Residue replacements in a minibinder against a Weissella ArpU family regulator

The target was an ArpU family transcriptional regulator from Weissella, or possibly one domain of it: MRLQGGDAVGFLYTKELDEVATRAKVREFFEDDFPRLQQQAHIDYVSIKSPVISGMPGGGHYGNATDDKYSMHTQAKMYLAAINEAFEGLRQPYRHFMELRYYKQLTWEQISDRTPYSERQGQNIINEAFIMFAFAFADTLELRVFK

The starting design was a 94-residue minibinder: MKKFFVIFFDIESESSDPEKRQKRLIKEVKEILKDAKKIIERKKKNSVLITAELKNGGNIFVRVFKNGSVEVWILQPDKKEQEAYFKKFVEKLL

Predicted starting complex, target first:
């Protein structure tokens, strides 16, 4: 519902989050994109930037391939830094559980063995953490889905 | 669903410096959240993100954009506290 205090000056409205869809997008991001970003960030930047001196023609194809790897590496590092920053904004225990699940890659059983929470409680914590992450990360990538 | 909402302020009538307005709004947001257990402020490309950890276990996320729009999400399980914060944001920012 929208509250109208004066459209020329400003107004209030509310949105409803689609939590199921939002959690699905965040889960997909961490299961599919996050590992890829981690791998791309570990590519040796100096090796990618080294030019080949051996008489290659001044063609864009060789330089374009090198530029693509450099761009992917730099983009991956930017995303990983933004992910880390979003994690720093998560209150406990949400931050810890996200770290165990996605940085340490623990199973639900392993998480329940290492925390005072059951597997189901851990899953519930992660589901809420997905929503918090989506809001913390929205400046970098929009994972929130609104109804 | 009942745990959160988003508030946007549409500022079409501009009579002041947008950066000065953004700074004033950030100050007002921090005053609303002064009783929080923890507040983290992060500067972003087009906004300032203010996150608050509430003493009773809730969270509030606020984005104050350079154009003076404000986005608020309140994750507070206690419906009475959720409504109290919503009212504070409306009264102070609108």
């Amino acid at each position: 519902m929208r509250l109208q205090g004066g459209d020329a000056v400003g107004f209030l409205y509310t949105k409803e989050l689609d939590e199921v869809a939002t959690r699905a997008k965040v889960r997909e991001f961490f299961e599919d994109d996050f590992p890829r970003l981690q791998q791309q960030a570990h590519i040796d930047y100096v090796s990618i930037k080294s030019p080949v001196i051996s008489g290659m023609p001044g063609g864009g194809h060789y330089g374009n391939a090198t530029d693509d790897k450099y761009s992917m590496h730099t983009q991956a590092k930017m995303y990983l830094a933004a992910i880390n920053e979003a994690f720093e904004g998560l209150r406990q225990p949400y931050r810890h559980f996200m770290e165990l699940r996605y940085y340490k890659q623990l199973t639900w059983e392993q998480i329940s063995d290492r925390t005072p929470y059951s597997e189901r409680q851990g899953q519930n914590i992660i589901n809420e953490a997905f929503i918090m992450f989506a809001f913390a990360f929205a400046d970098t990538l929009e994972l929130r889905v609104f109804k | 669903m009942k745990k959160f909402f988003v508030i946007f302020f549409d500022i079409e009538s501009e009579s002041s410096d947008p950066e000065k307005r953004q700074k004033r709004l950030i100050k007002e947001v921090k005053e609303i959240l002064k009783d929080a257990k923890k507040i983290i402020e992060r500067k972003k490309k087009n906004s300032v993100l203010i996150t608050a950890e509430l003493k009773n276990g809730g969270n509030i996320f606020v984005r104050v954009f350079k154009n003076g729009s404000v986005e608020v999400w309140i994750l507070q399980p206690d419906k009475k506290e959720q409504e109290a914060y919503f009212k504070k944001f409306v009264e102070k920012l609108l």

The target site combined an amino-terminal strand with a helical surface bearing Met132, Phe135 and Ala136, bordered by the charged Glu85, Glu88, Arg91, Asp139 and Arg144. All structures and outcomes were computed; none was measured. Each round made a replacement in the best design so far, termed the incumbent.

1. The replacement p.Ser47Val altered a serine in binder strand 3 that hydrogen-bonded to target Asp139. Compared with the incumbent, the variant showed a large loss of predicted affinity. Valine only grazed Asp139, and hydrogen bonds from binder Gly57 to target Arg91 and binder Arg63 to target Ala136 disappeared. The hydroxyl probably helped position the sheet.

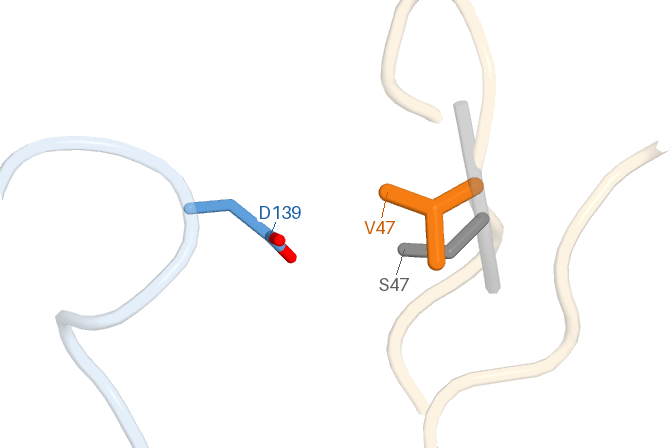
The replacement p.Ser47Val beside target Asp139, with the old side chain gray, the new one orange and target residues blue. Throughout, dashed lines are the polar contacts of just the one model drawn; the text counts only contacts that most of the models share.

2. Binder Arg63, in strand 4, hydrogen-bonded to the target backbone at Phe135 and Ala136, packed against Ala138 and Asp139, and formed a salt bridge with Asp139, despite lying near Arg144. Evaluation of p.Arg63Asn predicted a far looser binder than the incumbent. No reliable pose emerged; asparagine was presumably too short to reach those partners.

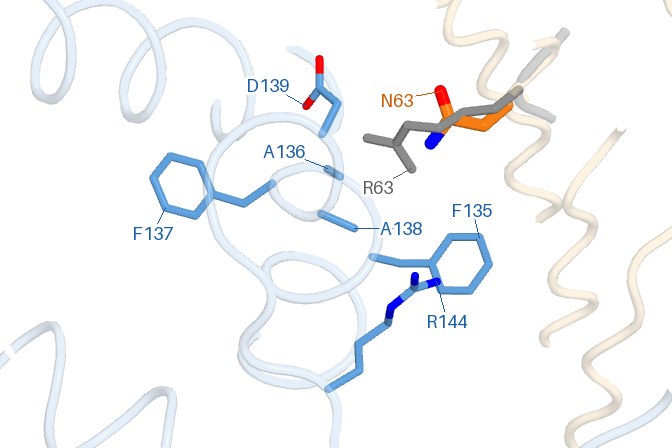
The replacement p.Arg63Asn with target Phe135 to Asp139 and Arg144.

3. With p.Arg63Phe, an aromatic ring replaced the same arginine, the partner of target Asp139 and the nearby backbone. Binding was expected to be much poorer. The binder could not be placed with confidence, perhaps because phenylalanine offered bulk without a side-chain hydrogen-bond donor.

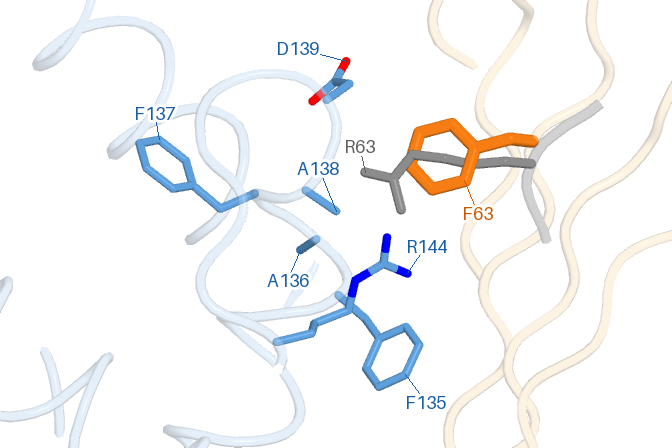
The replacement p.Arg63Phe with target Phe135 to Asp139 and Arg144.

4. Binder Phe61, also in strand 4, rested on target Met132, Phe135 and Ala136. The binder with p.Phe61Leu was predicted to bind far less avidly than the incumbent. Leucine retained Met132 and Phe135 but lost Ala136, and new packing by binder Leu49 and Asn59 did not compensate. The broad ring probably covered this hydrophobic patch better.

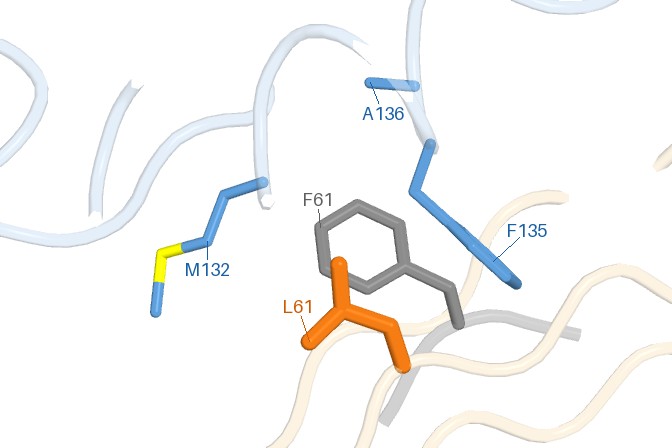
The replacement p.Phe61Leu with target Met132, Phe135 and Ala136.

5. The replacement p.Arg63Gln put a neutral amide where arginine had engaged target Asp139 and the backbone of Phe135 and Ala136. It severely hurt predicted binding. No dependable pose was obtained; glutamine could donate hydrogen bonds but may have lacked the reach.

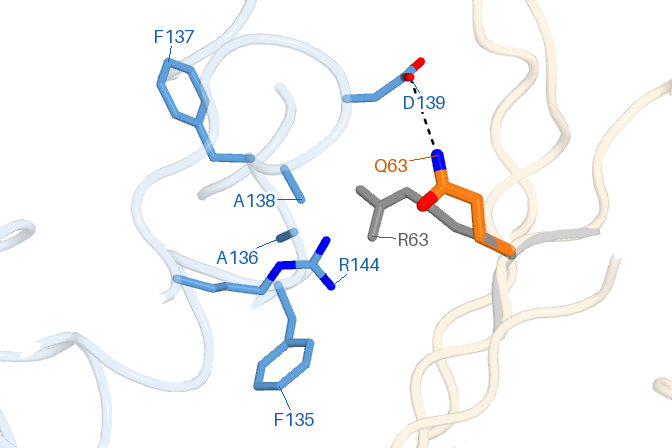
The replacement p.Arg63Gln with target Phe135 to Asp139 and Arg144.

6. Binder Asn59, in strand 4, lay against target Arg91 and hydrogen-bonded to it. Relative to the incumbent, the binder carrying p.Asn59Ser showed a gain in predicted affinity and was carried forward. Serine only brushed target Arg91 and Met132, so direct contacts did not explain the gain, although a smaller residue may have eased crowding.

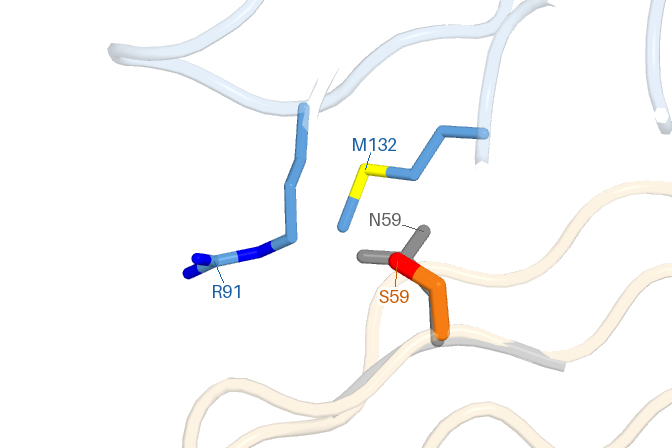
The replacement p.Asn59Ser with target Arg91 and Met132.

7. The replacement p.Arg63Pro removed the side chain that bonded to target Phe135, Ala136 and Asp139. The result was modelled as a looser binder than the new incumbent. It adopted a different pose, with proline against target Arg114. Proline could donate no hydrogen bond and may also have distorted the strand.

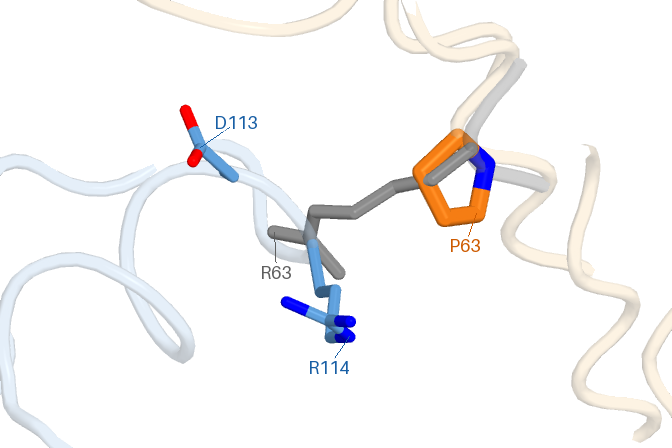
The replacement p.Arg63Pro with target Asp113 and Arg114, the old binder superimposed on the new pose.

8. Binder Ser13, in strand 1, had no persistent target contact. With p.Ser13Ala, binding was expected to be comparable, and the incumbent stayed. Alanine skimmed target Asp7 and Ala8. Among changes elsewhere, binder Phe4 gained a backbone hydrogen bond with target Leu17, possibly offset by binder Glu53 losing its salt bridge to target Arg91.

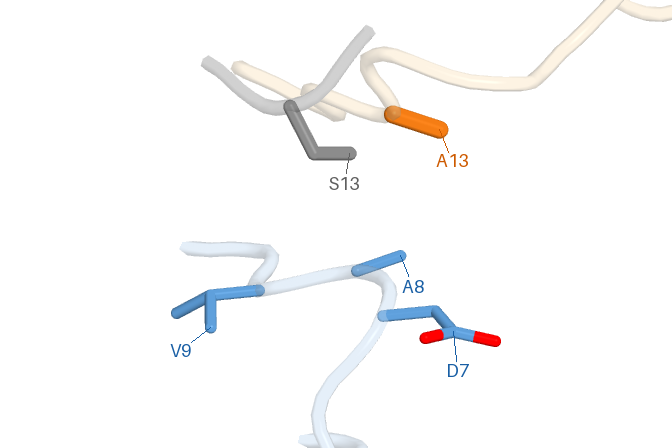
The replacement p.Ser13Ala with target Asp7, Ala8 and Val9.

9. In the incumbent, Trp73 of strand 5 leaned on target Phe135. The binder with p.Trp73Ser was predicted to bind more avidly and became the incumbent. Serine still touched Phe135, but the pose shifted: binder Lys3 formed a salt bridge with target Glu19, and binder Phe4 settled against target Tyr94 and Met132, while binder Arg63 left target Ala138. Removing the bulky indole plausibly allowed better seating.

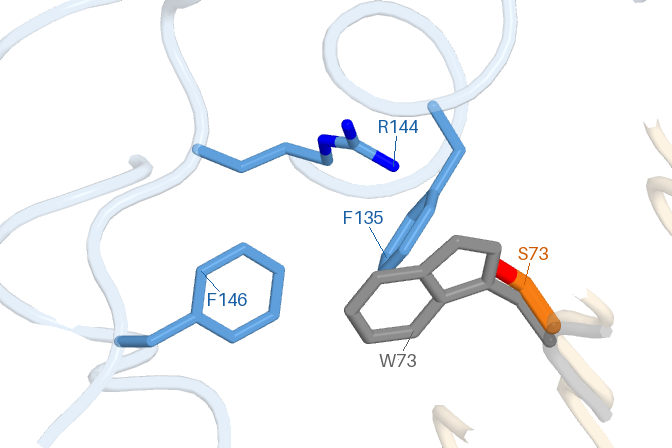
The replacement p.Trp73Ser with target Phe135, Arg144 and Phe146.

10. The replacement p.Lys2Glu reversed the charge of a binder loop residue with no lasting target contact. It neither helped nor hurt predicted binding and was not kept. Although contacts rearranged elsewhere, glutamate likewise found no steady partner, suggesting that charge mattered little here.

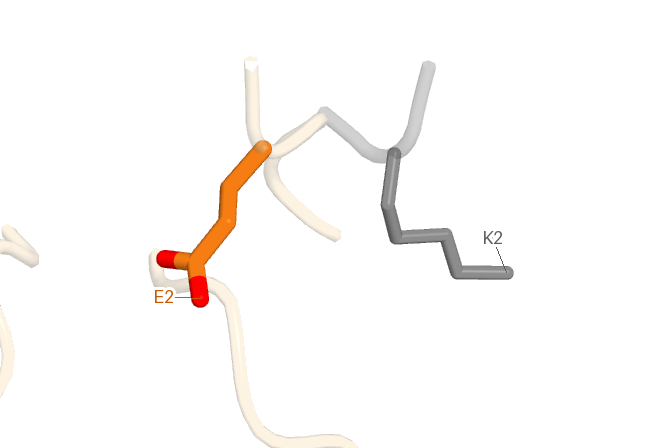
The replacement p.Lys2Glu, with no target residue near enough to be drawn.

11. Binder Arg63 still bonded to target Asp139 and the backbone of Phe135 and Ala136 when p.Arg63Tyr was made. The variant showed essentially no change in predicted affinity, and arginine was retained. Tyrosine hydrogen-bonded to Asp139 and the target backbone at Phe135, Ala136 and Ala138, while binder Lys44 gained a salt bridge to Asp139. Reach combined with hydrogen bonding thus seemed more important than charge, although the other replacements here had been made in earlier incumbents.

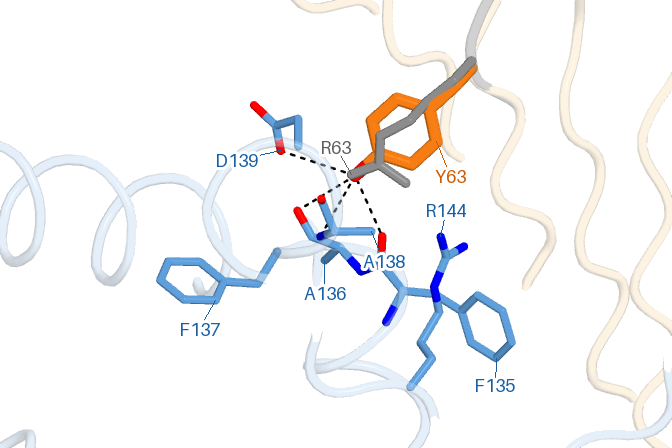
The replacement p.Arg63Tyr with target Phe135 to Asp139 and Arg144.

12. The replacement p.Leu75Ala shortened a residue of binder strand 5 that contacted target Met132 and Phe135. The result was predicted to be about as tight a binder as the incumbent and was set aside. Alanine kept both contacts in a shifted pose, which may have compensated for its smaller size.

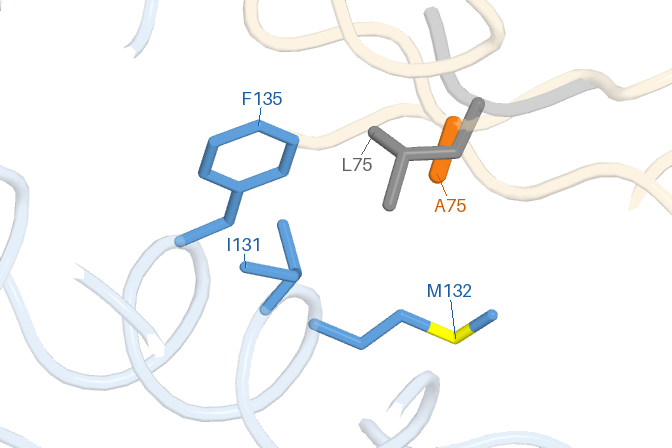
The replacement p.Leu75Ala with target Ile131, Met132 and Phe135.

13. Binder Ile11, in strand 1, lightly touched target Gly10, Phe11 and Leu12. With p.Ile11Val, binding was expected to be similar, so the incumbent stood. Valine made equally faint contact with target Ala8, Val9 and Gly10, and binder Phe8 lost its backbone hydrogen bond with target Lys15. Neither isoleucine nor valine appeared to contribute much.

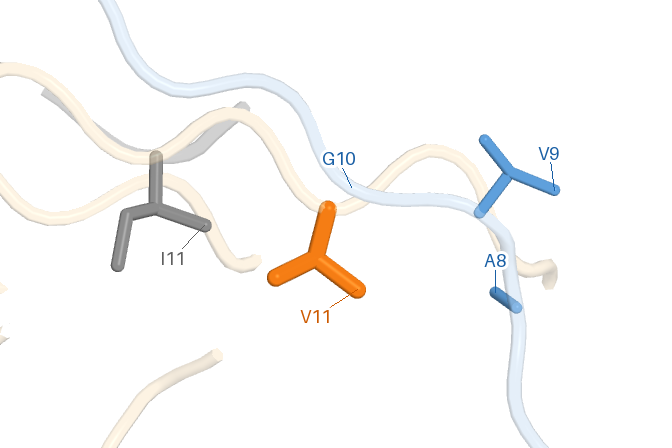
The replacement p.Ile11Val with target Ala8, Val9 and Gly10, the old binder superimposed on the new pose.

14. The replacement p.Ser73Asp introduced a charge where the binder's serine met target Phe135. This variant was predicted to bind far less avidly than the incumbent. Aspartate kept that contact and added a salt bridge to target Arg144, so the contacts alone did not explain the loss. Stripping water from a carboxylate beside a hydrophobic surface, near binder Glu71, may have cost more than the bridge returned.

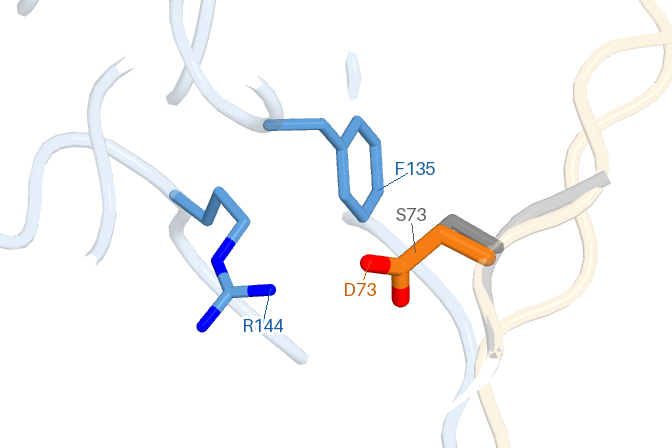
The replacement p.Ser73Asp with target Phe135 and Arg144.

15. Binder Phe4, in the amino-terminal loop, nestled against target Tyr94, Glu128 and Met132. Binding was evaluated for p.Phe4Met, which made little predicted difference and was not adopted. Methionine made only glancing contact with those residues and Glu19. Gains elsewhere, including a salt bridge from binder Asp10 to target Lys15, may have balanced the lighter packing.

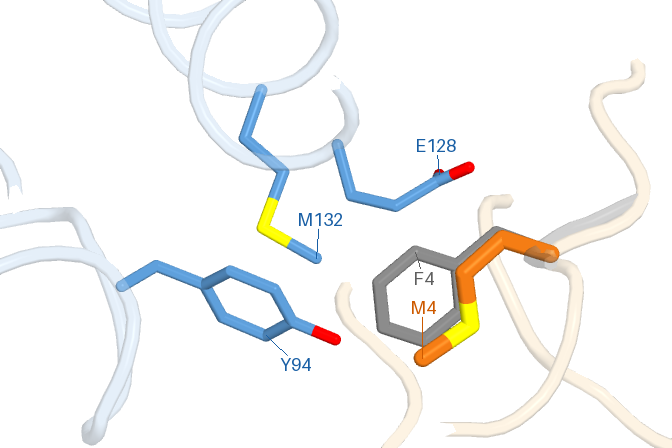
The replacement p.Phe4Met with target Tyr94, Glu128 and Met132.

16. Binder Phe8, in strand 1, shared a backbone hydrogen bond with target Lys15 and packed against Lys15, Phe135 and Phe146. Against the incumbent, p.Phe8Glu showed no appreciable change in predicted affinity and was not retained. Glutamate kept the backbone bond, lost Phe135 and formed a salt bridge with target Arg144, apparently an even exchange.

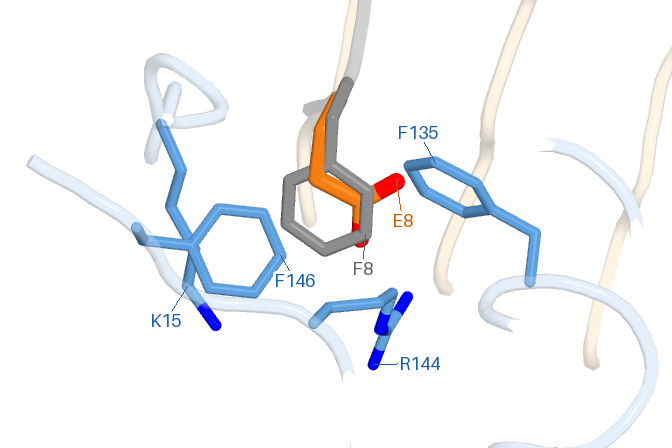
The replacement p.Phe8Glu with target Lys15, Phe135, Arg144 and Phe146.

The best design carried p.Asn59Ser/p.Trp73Ser, had a confidently modelled interface, and was predicted to bind far better than the starting design: MKKFFVIFFDIESESSDPEKRQKRLIKEVKEILKDAKKIIERKKKNSVLITAELKNGGSIFVRVFKNGSVEVSILQPDKKEQEAYFKKFVEKLL

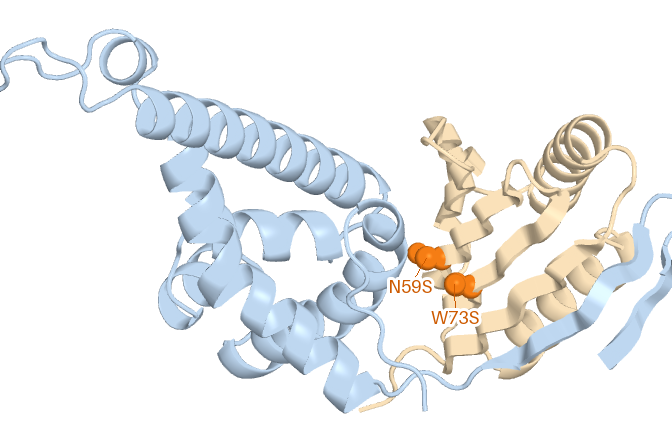
The final complex, with the target pale blue, the binder pale orange and side chains differing from the start as orange spheres.

Overall, the predictions favored an aromatic ring at binder position 61 over target Met132, Phe135 and Ala136, a serine at 47 for target Asp139, and a far-reaching hydrogen-bond donor, arginine or tyrosine, at 63. At binder positions 59 and 73, they favored small, neutral serine over the larger original residues. Around this core, binder strand 1 paired with the target backbone between Val9 and Lys15, while binder Arg42, Glu53 and Glu71 complemented target Glu85 and Glu88, Arg91 and Arg144, respectively, though those charged residues were never varied. Binder positions 2, 4, 8, 11, 13 and 75 each tolerated the replacement tried. The predictions argued against valine at 47, leucine at 61, shorter or nonpolar residues at 63, and aspartate at 73, even though it formed a salt bridge.